The starting design was a 118-residue nanobody against the PrcB C-terminal domain from Marininema.

Target sequence: MVSGSDRPSYRLISRGGEKQFHTSILEWVSSAKKERGVHVKEYEGFHYLLIAAGMKPNPGYRLVIEQVREDTVYIRELPPSEGMMTPQVVTYPYLLLRGKGSPPEVLDSITGKQITPSGPDP

Starting nanobody: QVQLVESGGGLVQAGGSLRLSCVVSGSVSGVDSMGWYRQAPGKQRELVAAIYSDGLIYYVDSVKGRFTISKDNAKKTVYLQMNSLKPEDTADYFCNLLLVGYGLRQVWGQGTQVTVSS

Predicted complex (target, then binder):
Amino acid sequence: MVSGSDRPSYRLISRGGEKQFHTSILEWVSSAKKERGVHVKEYEGFHYLLIAAGMKPNPGYRLVIEQVREDTVYIRELPPSEGMMTPQVVTYPYLLLRGKGSPPEVLDSITGKQITPSGPDP
Amino acid sequence: QVQLVESGGGLVQAGGSLRLSCVVSGSVSGVDSMGWYRQAPGKQRELVAAIYSDGLIYYVDSVKGRFTISKDNAKKTVYLQMNSLKPEDTADYFCNLLLVGYGLRQVWGQGTQVTVSS
Repeated sequence: MVSGSDRPSYRLISRGGEKQFHTSILEWVSSAKKERGVHVKEYEGFHYLLIAAGMKPNPGYRLVIEQVREDTVYIRELPPSEGMMTPQVVTYPYLLLRGKGSPPEVLDSITGKQITPSGPDP
Repeated sequence: QVQLVESGGGLVQAGGSLRLSCVVSGSVSGVDSMGWYRQAPGKQRELVAAIYSDGLIYYVDSVKGRFTISKDNAKKTVYLQMNSLKPEDTADYFCNLLLVGYGLRQVWGQGTQVTVSS
């Protein structure tokens, strides 16, 4: 049995709104987050994996990592909590991962299906 | 090395209460979430409640209003207060951490059994 545990691991570097990105990554995130799906960009030897929920009607929606297995990340979209006050401002929730080597597969934890990219590669 | 030890499970009558504790030991870096999962015999493990690093708290619908997750950072402990227990809550309950500082990974405890009798 071949072990995949020796491959570099991907790290979660943003739950949105972070300032730790190079300008090229910031511009890519600003565009890619608007389309639901998984987006990949290579920059300076790293793979950046953007998991985008797409457009949401308010800031109460969140993407979370629910489970991690070998080379698979299960994500879940959480609606606003009951009783949470949410302004009616459109948001684009996302998670940003960075790493080297083959990126993990990203699945919806409820359906077990891939989060289908909707747009062409940048 | 991070380890999780759950306690507080047991046998309780329907309508009763239990408080689960999960003590986190070892060096912990990059915690994204702390949570409780449960697994009944023959069923898939399900997320029951979680606290995320930004303060967001999640509960599965079947426990809302009955269960409360909390943490005590000084004691490095996560709690699950379970009130108004039902036979359907019978399961093995597992504490979980999601770590993001050195690659994505989860740490699980060995679990504590909760049995709710009618």

Residues are numbered sequentially along each chain, not by an antibody scheme. All structures and binding outcomes here were computed, and none was measured.

The nanobody lay across the target strand running from Arg62 to Val68 and reached the neighbouring loops. Its Asp32, in CDR1, and Asp54, in CDR2, formed salt bridges with target Arg15 and Arg62, respectively. In CDR3, Leu104 nestled against target Ile65, Val68 and Leu97 and made a backbone-to-backbone hydrogen bond with target Tyr10, while Gln106 hydrogen-bonded to the backbone of target Glu66 and Val68.

## Trial 1: Y52L, D54N, L98R

The binder's Tyr52 had rested on target Val64, Asp54 had paired with target Arg62, and Leu98 had covered target Ile65. With all three changed, computed binding went down sharply. No reliable complex emerged, so the cause was uncertain, but removing a salt bridge and placing a charge against a hydrophobic side chain could both have been costly.

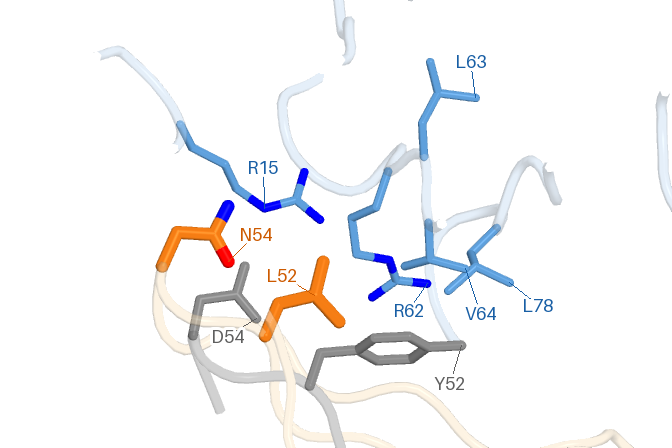
Y52L and D54N near target Arg62 and Val64, with old side chains gray, new ones orange and target residues blue. Here and below, any dashes link polar atoms that lie close in one sampled model; the text follows the consensus of the predictions, so the two can differ.

## Trial 2: Y52G, Y102S

These changes removed the binder ring lying on target Val64 and another that grazed target Arg11. The variant ranked far worse than the start and could not be placed with confidence. Glycine may have left a gap or loosened CDR2, although its effect was not separated from that of the serine.

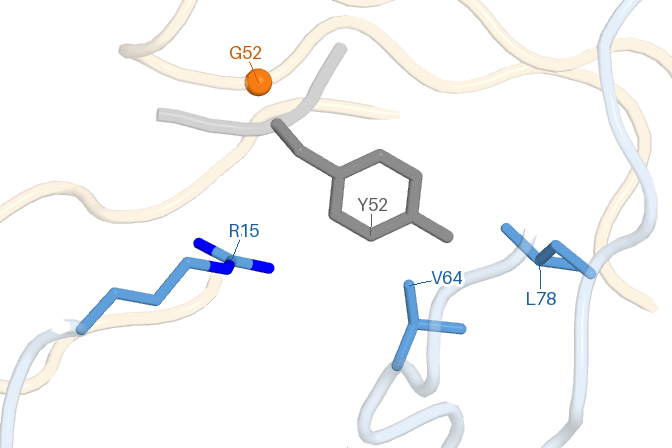
Y52G beside target Arg15, Val64 and Leu78.

## Trial 3: Y52V, L56Y, Y102E

The same two tyrosines were changed along with the binder's Leu56, which had leaned on target Arg62. The predicted effect was positive, and all three changes were carried forward.

Val52 now met target Arg15. Tyr56 spread over target Gly60, Arg62 and Met84 and hydrogen-bonded to the target backbone at Gly60 and Pro79, while Glu102 only brushed target Arg11. A broader CDR2 contact and an acid near an arginine were both plausible contributors.

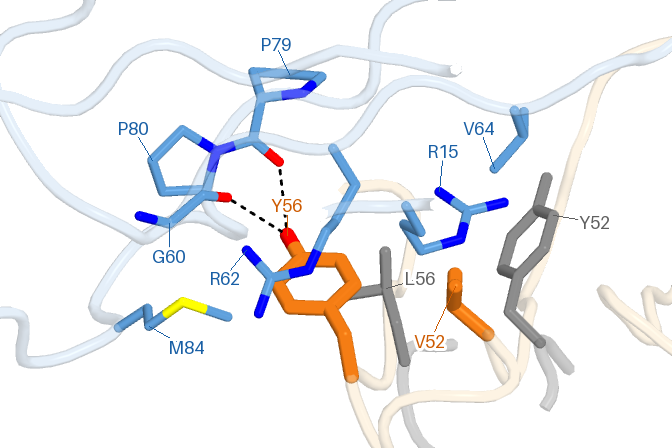
L56Y and Y52V among target Arg15, Gly60, Arg62, Pro79 and Met84.

## Trial 4: D54Y, L98F, L104T

In the best design so far, Asp54 paired with target Arg62, while Leu98 and Leu104 covered the hydrophobic patch around target Ile65. Replacing them was predicted to be strongly deleterious, and no dependable binding mode was found. A lost salt bridge, a crowding ring or a small polar threonine on that patch might each have been responsible.

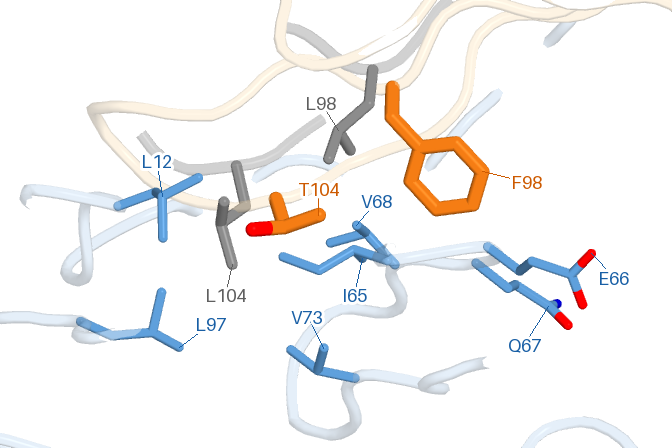
L104T and L98F, laid onto the earlier design's pose, near target Ile65, Val68 and Leu97.

## Trial 5: I57V, Y58F, L98V

The binder's Ile57 had skimmed target Met84, Tyr58 had lain on target Leu78 and Pro79, and Leu98 on target Ile65. Computed binding was essentially unchanged, and the changes were not kept. Phe58 and Val98 retained those partners, suggesting that similar hydrophobic side chains sufficed. The Val57 backbone gained a hydrogen bond to target Ser81, while binder Lys64 lost one to target Glu82.

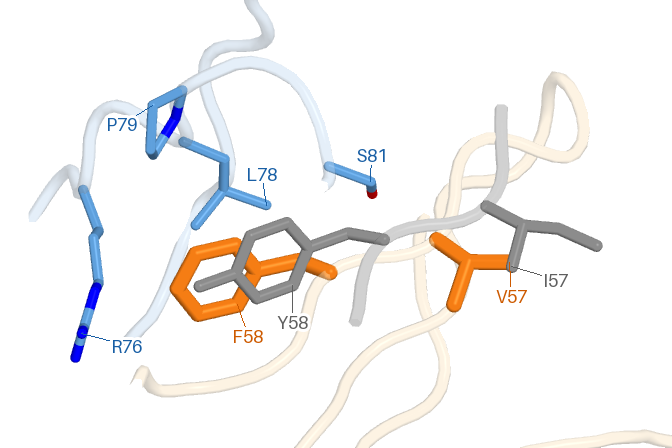
Y58F and I57V beside target Leu78, Pro79 and Ser81.

## Trial 6: S33L

Ser33, in the binder's CDR1, had made no lasting contact with the target. The leucine variant was predicted to bind more tightly and became the best design so far.

Leu33 only just reached target Val64. Elsewhere, binder Tyr58 gained a hydrogen bond to target Arg76, and binder Asp61 no longer sat near the like charge of target Glu82. The benefit may therefore have come partly from a small shift in how the nanobody sat.

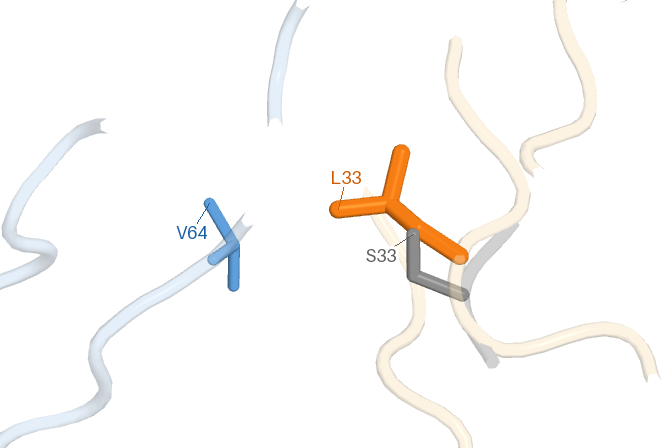
S33L next to target Val64.

## Trial 7: D32P, Y58I

The binder's Asp32 had touched target Leu12 and paired with target Arg15, and Tyr58 had contacted target Arg76, Leu78 and Pro79. The predicted effect was strongly negative. Pro32 made no stable contact, and Ile58 lay against target Arg76 and Leu78 without the tyrosine's hydrogen bond. Since Phe58 had been tolerated without a hydroxyl, the lost salt bridge or a proline-distorted loop seemed likely causes, though losing the ring could also have mattered.

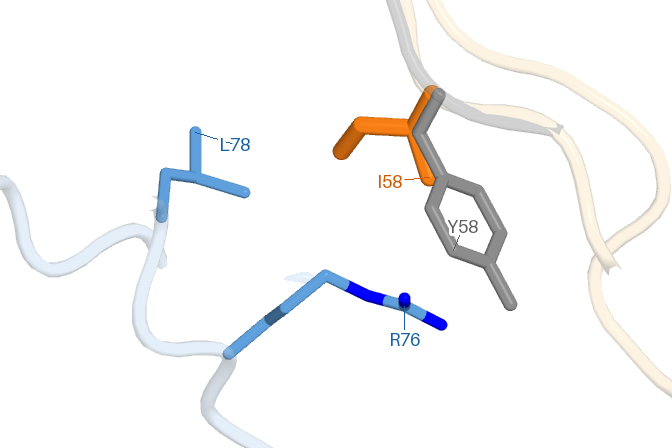
Y58I near target Arg76 and Leu78, with the old binder laid onto the new pose.

## Trial 8: L33Y

The binder's Leu33 had been in glancing contact with target Val64. Tyrosine was predicted to be neutral, so leucine stayed. The ring settled more fully on that valine, but binder Tyr58 lost its hydrogen bond to target Arg76, and the gains and losses may have cancelled.

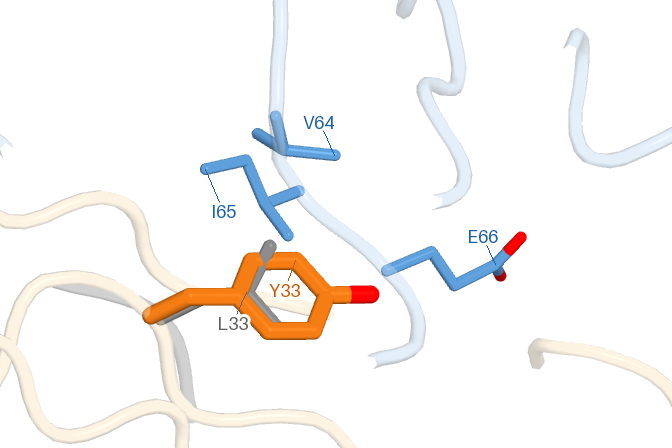
L33Y beside target Val64, Ile65 and Glu66.

## Trial 9: M34I, Y56L

The binder's Met34 had no regular target partner, whereas Tyr56 touched target Arg62, Leu78, Pro80 and Met84 and hydrogen-bonded to the backbone of target Pro79. The variant ranked about the same and was set aside. Leu56 reached only target Gly60 and Arg62, which suggested that the tyrosine's extra contacts were dispensable here.

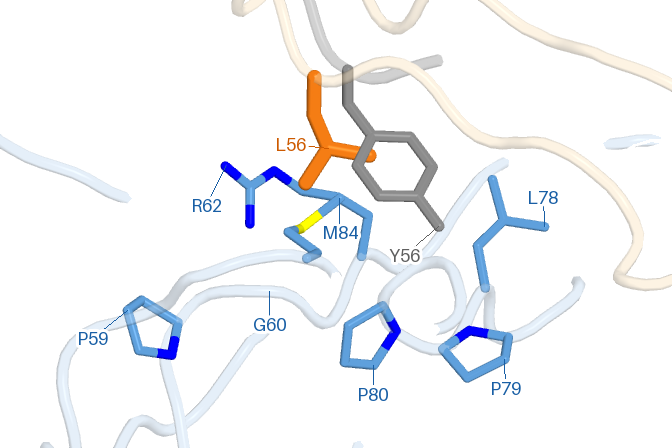
Y56L among target Gly60, Arg62, Pro79 and Met84.

## Trial 10: V100L, R105E

In the binder's CDR3, Val100 had rested on target Leu12, and Arg105 against target Arg7. Computed binding went up, and both changes were kept.

The longer Leu100 reached target Ser14 as well as Leu12, and binder Leu104 traded its contact with target Ile65 for one with Leu12. Glu105 had no consistent partner. Fuller coverage of this target loop, relief of repulsion between two arginines, or both could explain the gain.

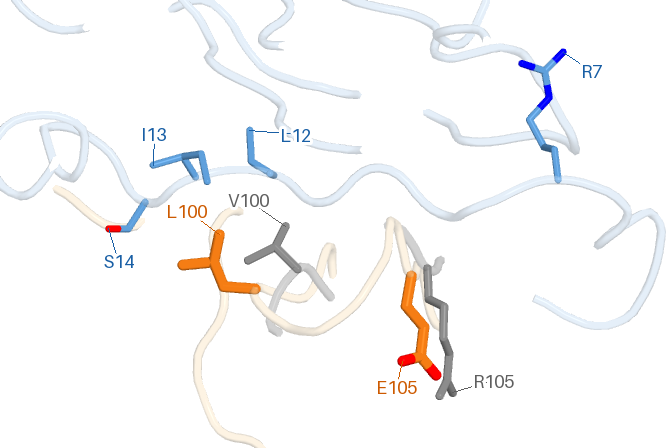
V100L and R105E near target Arg7, Leu12 and Ser14.

## Trial 11: S53H, E102D

The binder's Ser53 and Glu102 had lightly touched target Arg15 and Arg11, respectively. This variant was predicted to bind more weakly. His53 hydrogen-bonded to target Arg15, but binder Val52 left that arginine, binder Leu100 lost target Ser14, and Asp102 remained peripheral. The new bond perhaps cost more in existing packing than it returned.

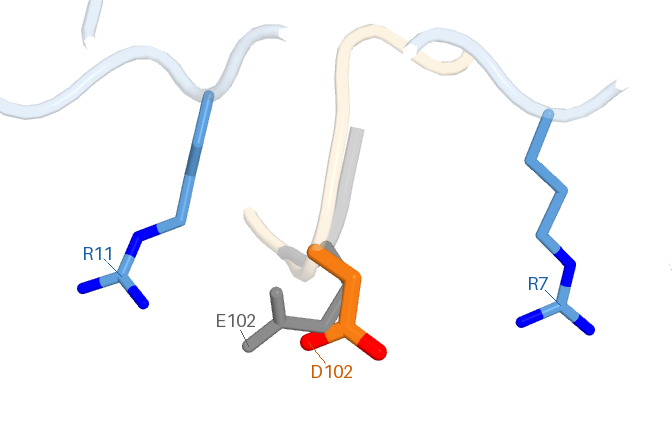
E102D near target Arg7 and Arg11.

## Trial 12: L100R

The binder's Leu100 had spanned target Leu12 and Ser14. With arginine there, the design ranked worse. Arg100 kept only the contact with target Leu12, from which binder Leu104 withdrew. A positive side chain probably suited this site poorly, since it faced a leucine in a target loop already carrying Arg11 and Arg15.

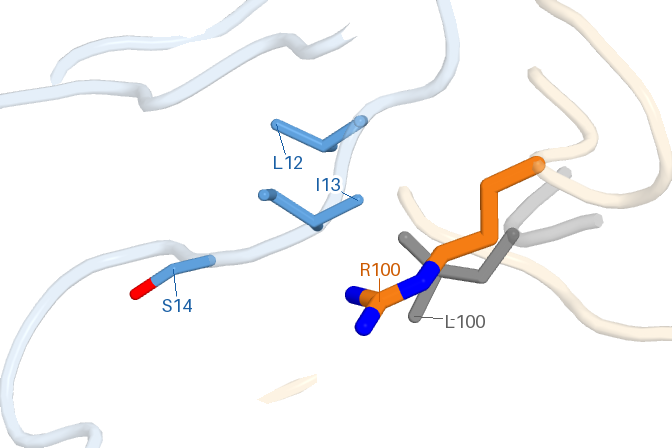
L100R beside target Leu12, Ile13 and Ser14.

## Trial 13: V52Y, Y56L

Two binder positions reverted to their starting residues: Val52, which had touched target Arg15, and Tyr56, which had engaged target Gly60, Arg62, Pro79 and Met84. Computed binding went down steeply, leaving no trustworthy model of the complex. Y56L had been tolerated in trial 9, so suspicion fell on Tyr52. Its ring had fitted the starting design but may have been crowded by later changes such as S33L.

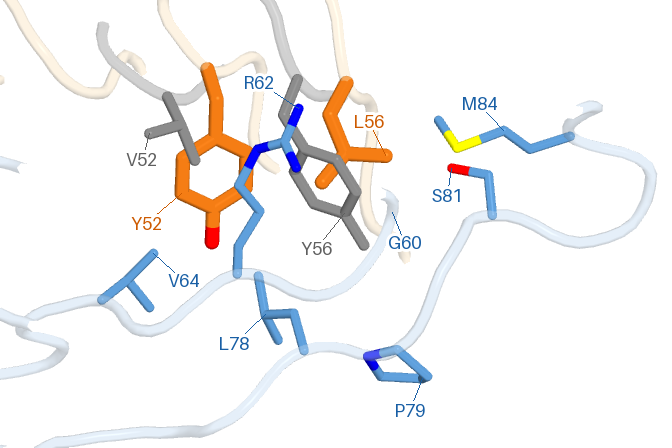
Y56L and V52Y near target Gly60, Arg62, Val64 and Met84.

## Trial 14: S53R, Y58Q, L100I

The binder's Ser53 had grazed target Arg15, Tyr58 had covered target Leu78, and Leu100 had met target Leu12 and Ser14. Together the changes were predicted to be highly deleterious. There was no reliable structure to explain why, but Arg53 may have repelled target Arg15, and glutamine would offer target Leu78 less hydrophobic surface than a ring.

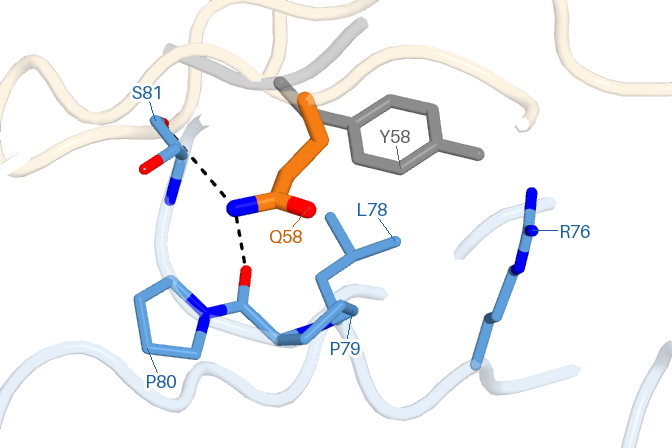
Y58Q near target Arg76, Leu78 and Pro79.

## Trial 15: Y56V, L98W

The binder's Tyr56 had lain across target Gly60, Arg62 and Met84, and Leu98 on target Ile65. The variant ranked far worse than the best design so far.

Val56 kept that packing but lost the hydrogen bond to target Pro79. Trp98 bonded to the backbone of target Ile65, while binder Gln106 lost its bond to target Val68. The bulky indole may have disturbed the fit along the strand, although a cost from valine could not be excluded.

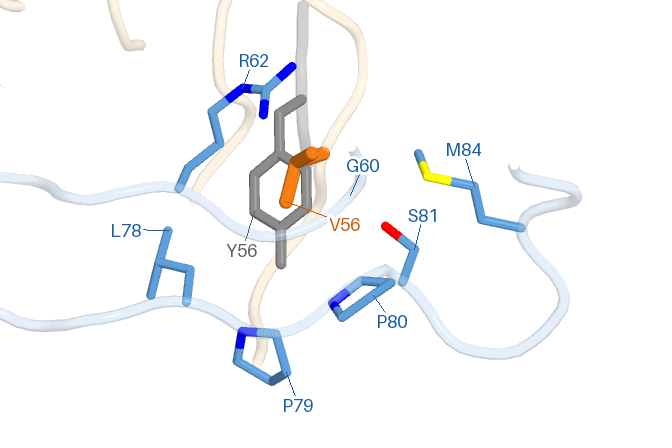
Y56V among target Gly60, Arg62, Pro79 and Met84.

## Trial 16: D32S, L104I

The binder's Asp32 had paired with target Arg15, and Leu104 had sat among target Leu12, Val68 and Leu97. The new design was predicted to bind much more weakly.

Ser32 made no salt bridge, although binder Asp54 picked up target Arg15. Ile104 kept the backbone bond to target Tyr10 but exchanged target Leu12 for Pro8 and Ile65. As in trial 7, losing Asp32 was a likely cause, but neither trial isolated it.

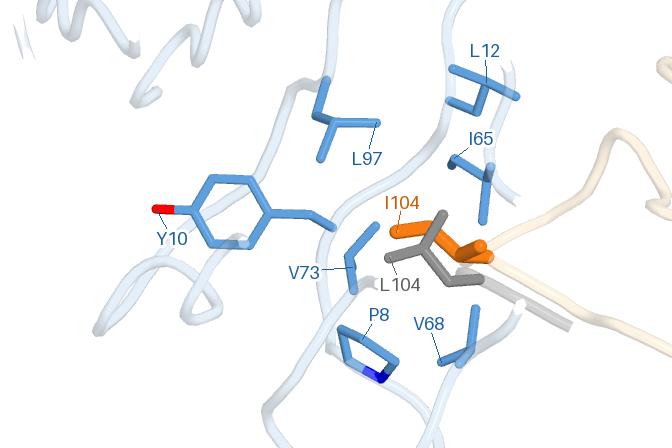
L104I among target Tyr10, Leu12, Ile65, Val68 and Leu97.

## Trial 17: D54Q, E102R

The binder's Asp54 had formed a salt bridge with target Arg62, and Glu102 had brushed target Arg11. The predicted effect was negative. Gln54 turned to the backbone of target Arg15, and Arg102 made only faint contacts. Removing two acids and adding a base probably made a poorer match for this arginine-rich surface.

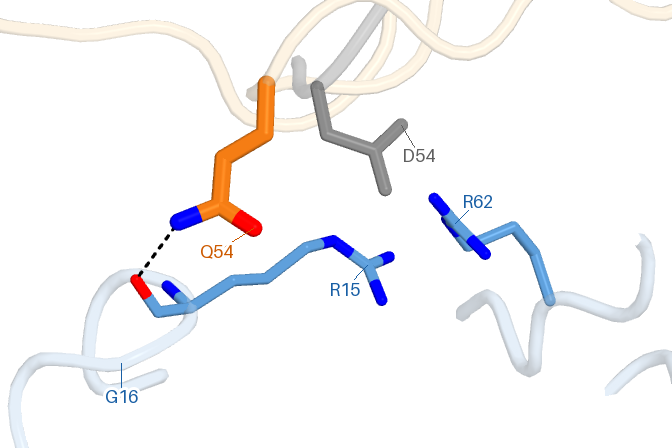
D54Q near target Arg15, Gly16 and Arg62.

## The final design and its interface

The best design overall came from trial 10. It carried S33L, Y52V, L56Y, V100L, Y102E and R105E, and was predicted to bind far more tightly than the start.

Final nanobody: QVQLVESGGGLVQAGGSLRLSCVVSGSVSGVDLMGWYRQAPGKQRELVAAIVSDGYIYYVDSVKGRFTISKDNAKKTVYLQMNSLKPEDTADYFCNLLLLGEGLEQVWGQGTQVTVSS

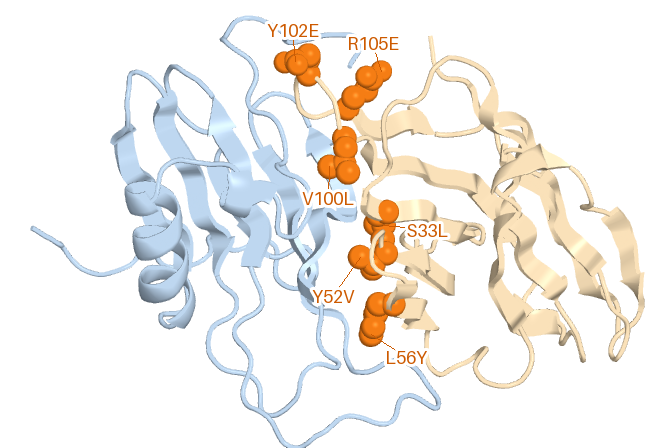
The final complex, with the target pale blue, the binder pale orange and the side chains that differ from the start as orange spheres.

The predictions favored a binder that meets this target's arginines with acids, notably Asp32 opposite target Arg15 and Asp54 opposite target Arg62. In CDR3 they favored medium-sized aliphatic side chains: Leu98 on target Ile65, Leu100 on target Leu12, and Leu104 among target Leu12, Val68 and Leu97. Hydrogen bonds from Gln106 and the Leu104 backbone tied this loop to the target's main chain. Elsewhere in the binder, the preferred pattern was valine at 52, leucine or tyrosine at 33 and 56, and an aromatic ring at 58 over target Leu78.

The predictions argued directly against arginine at binder position 100. Less certainly, because the changes came in groups, they also argued against adding positive charge elsewhere, removing either aspartate, replacing Leu104, or putting a large ring at 98.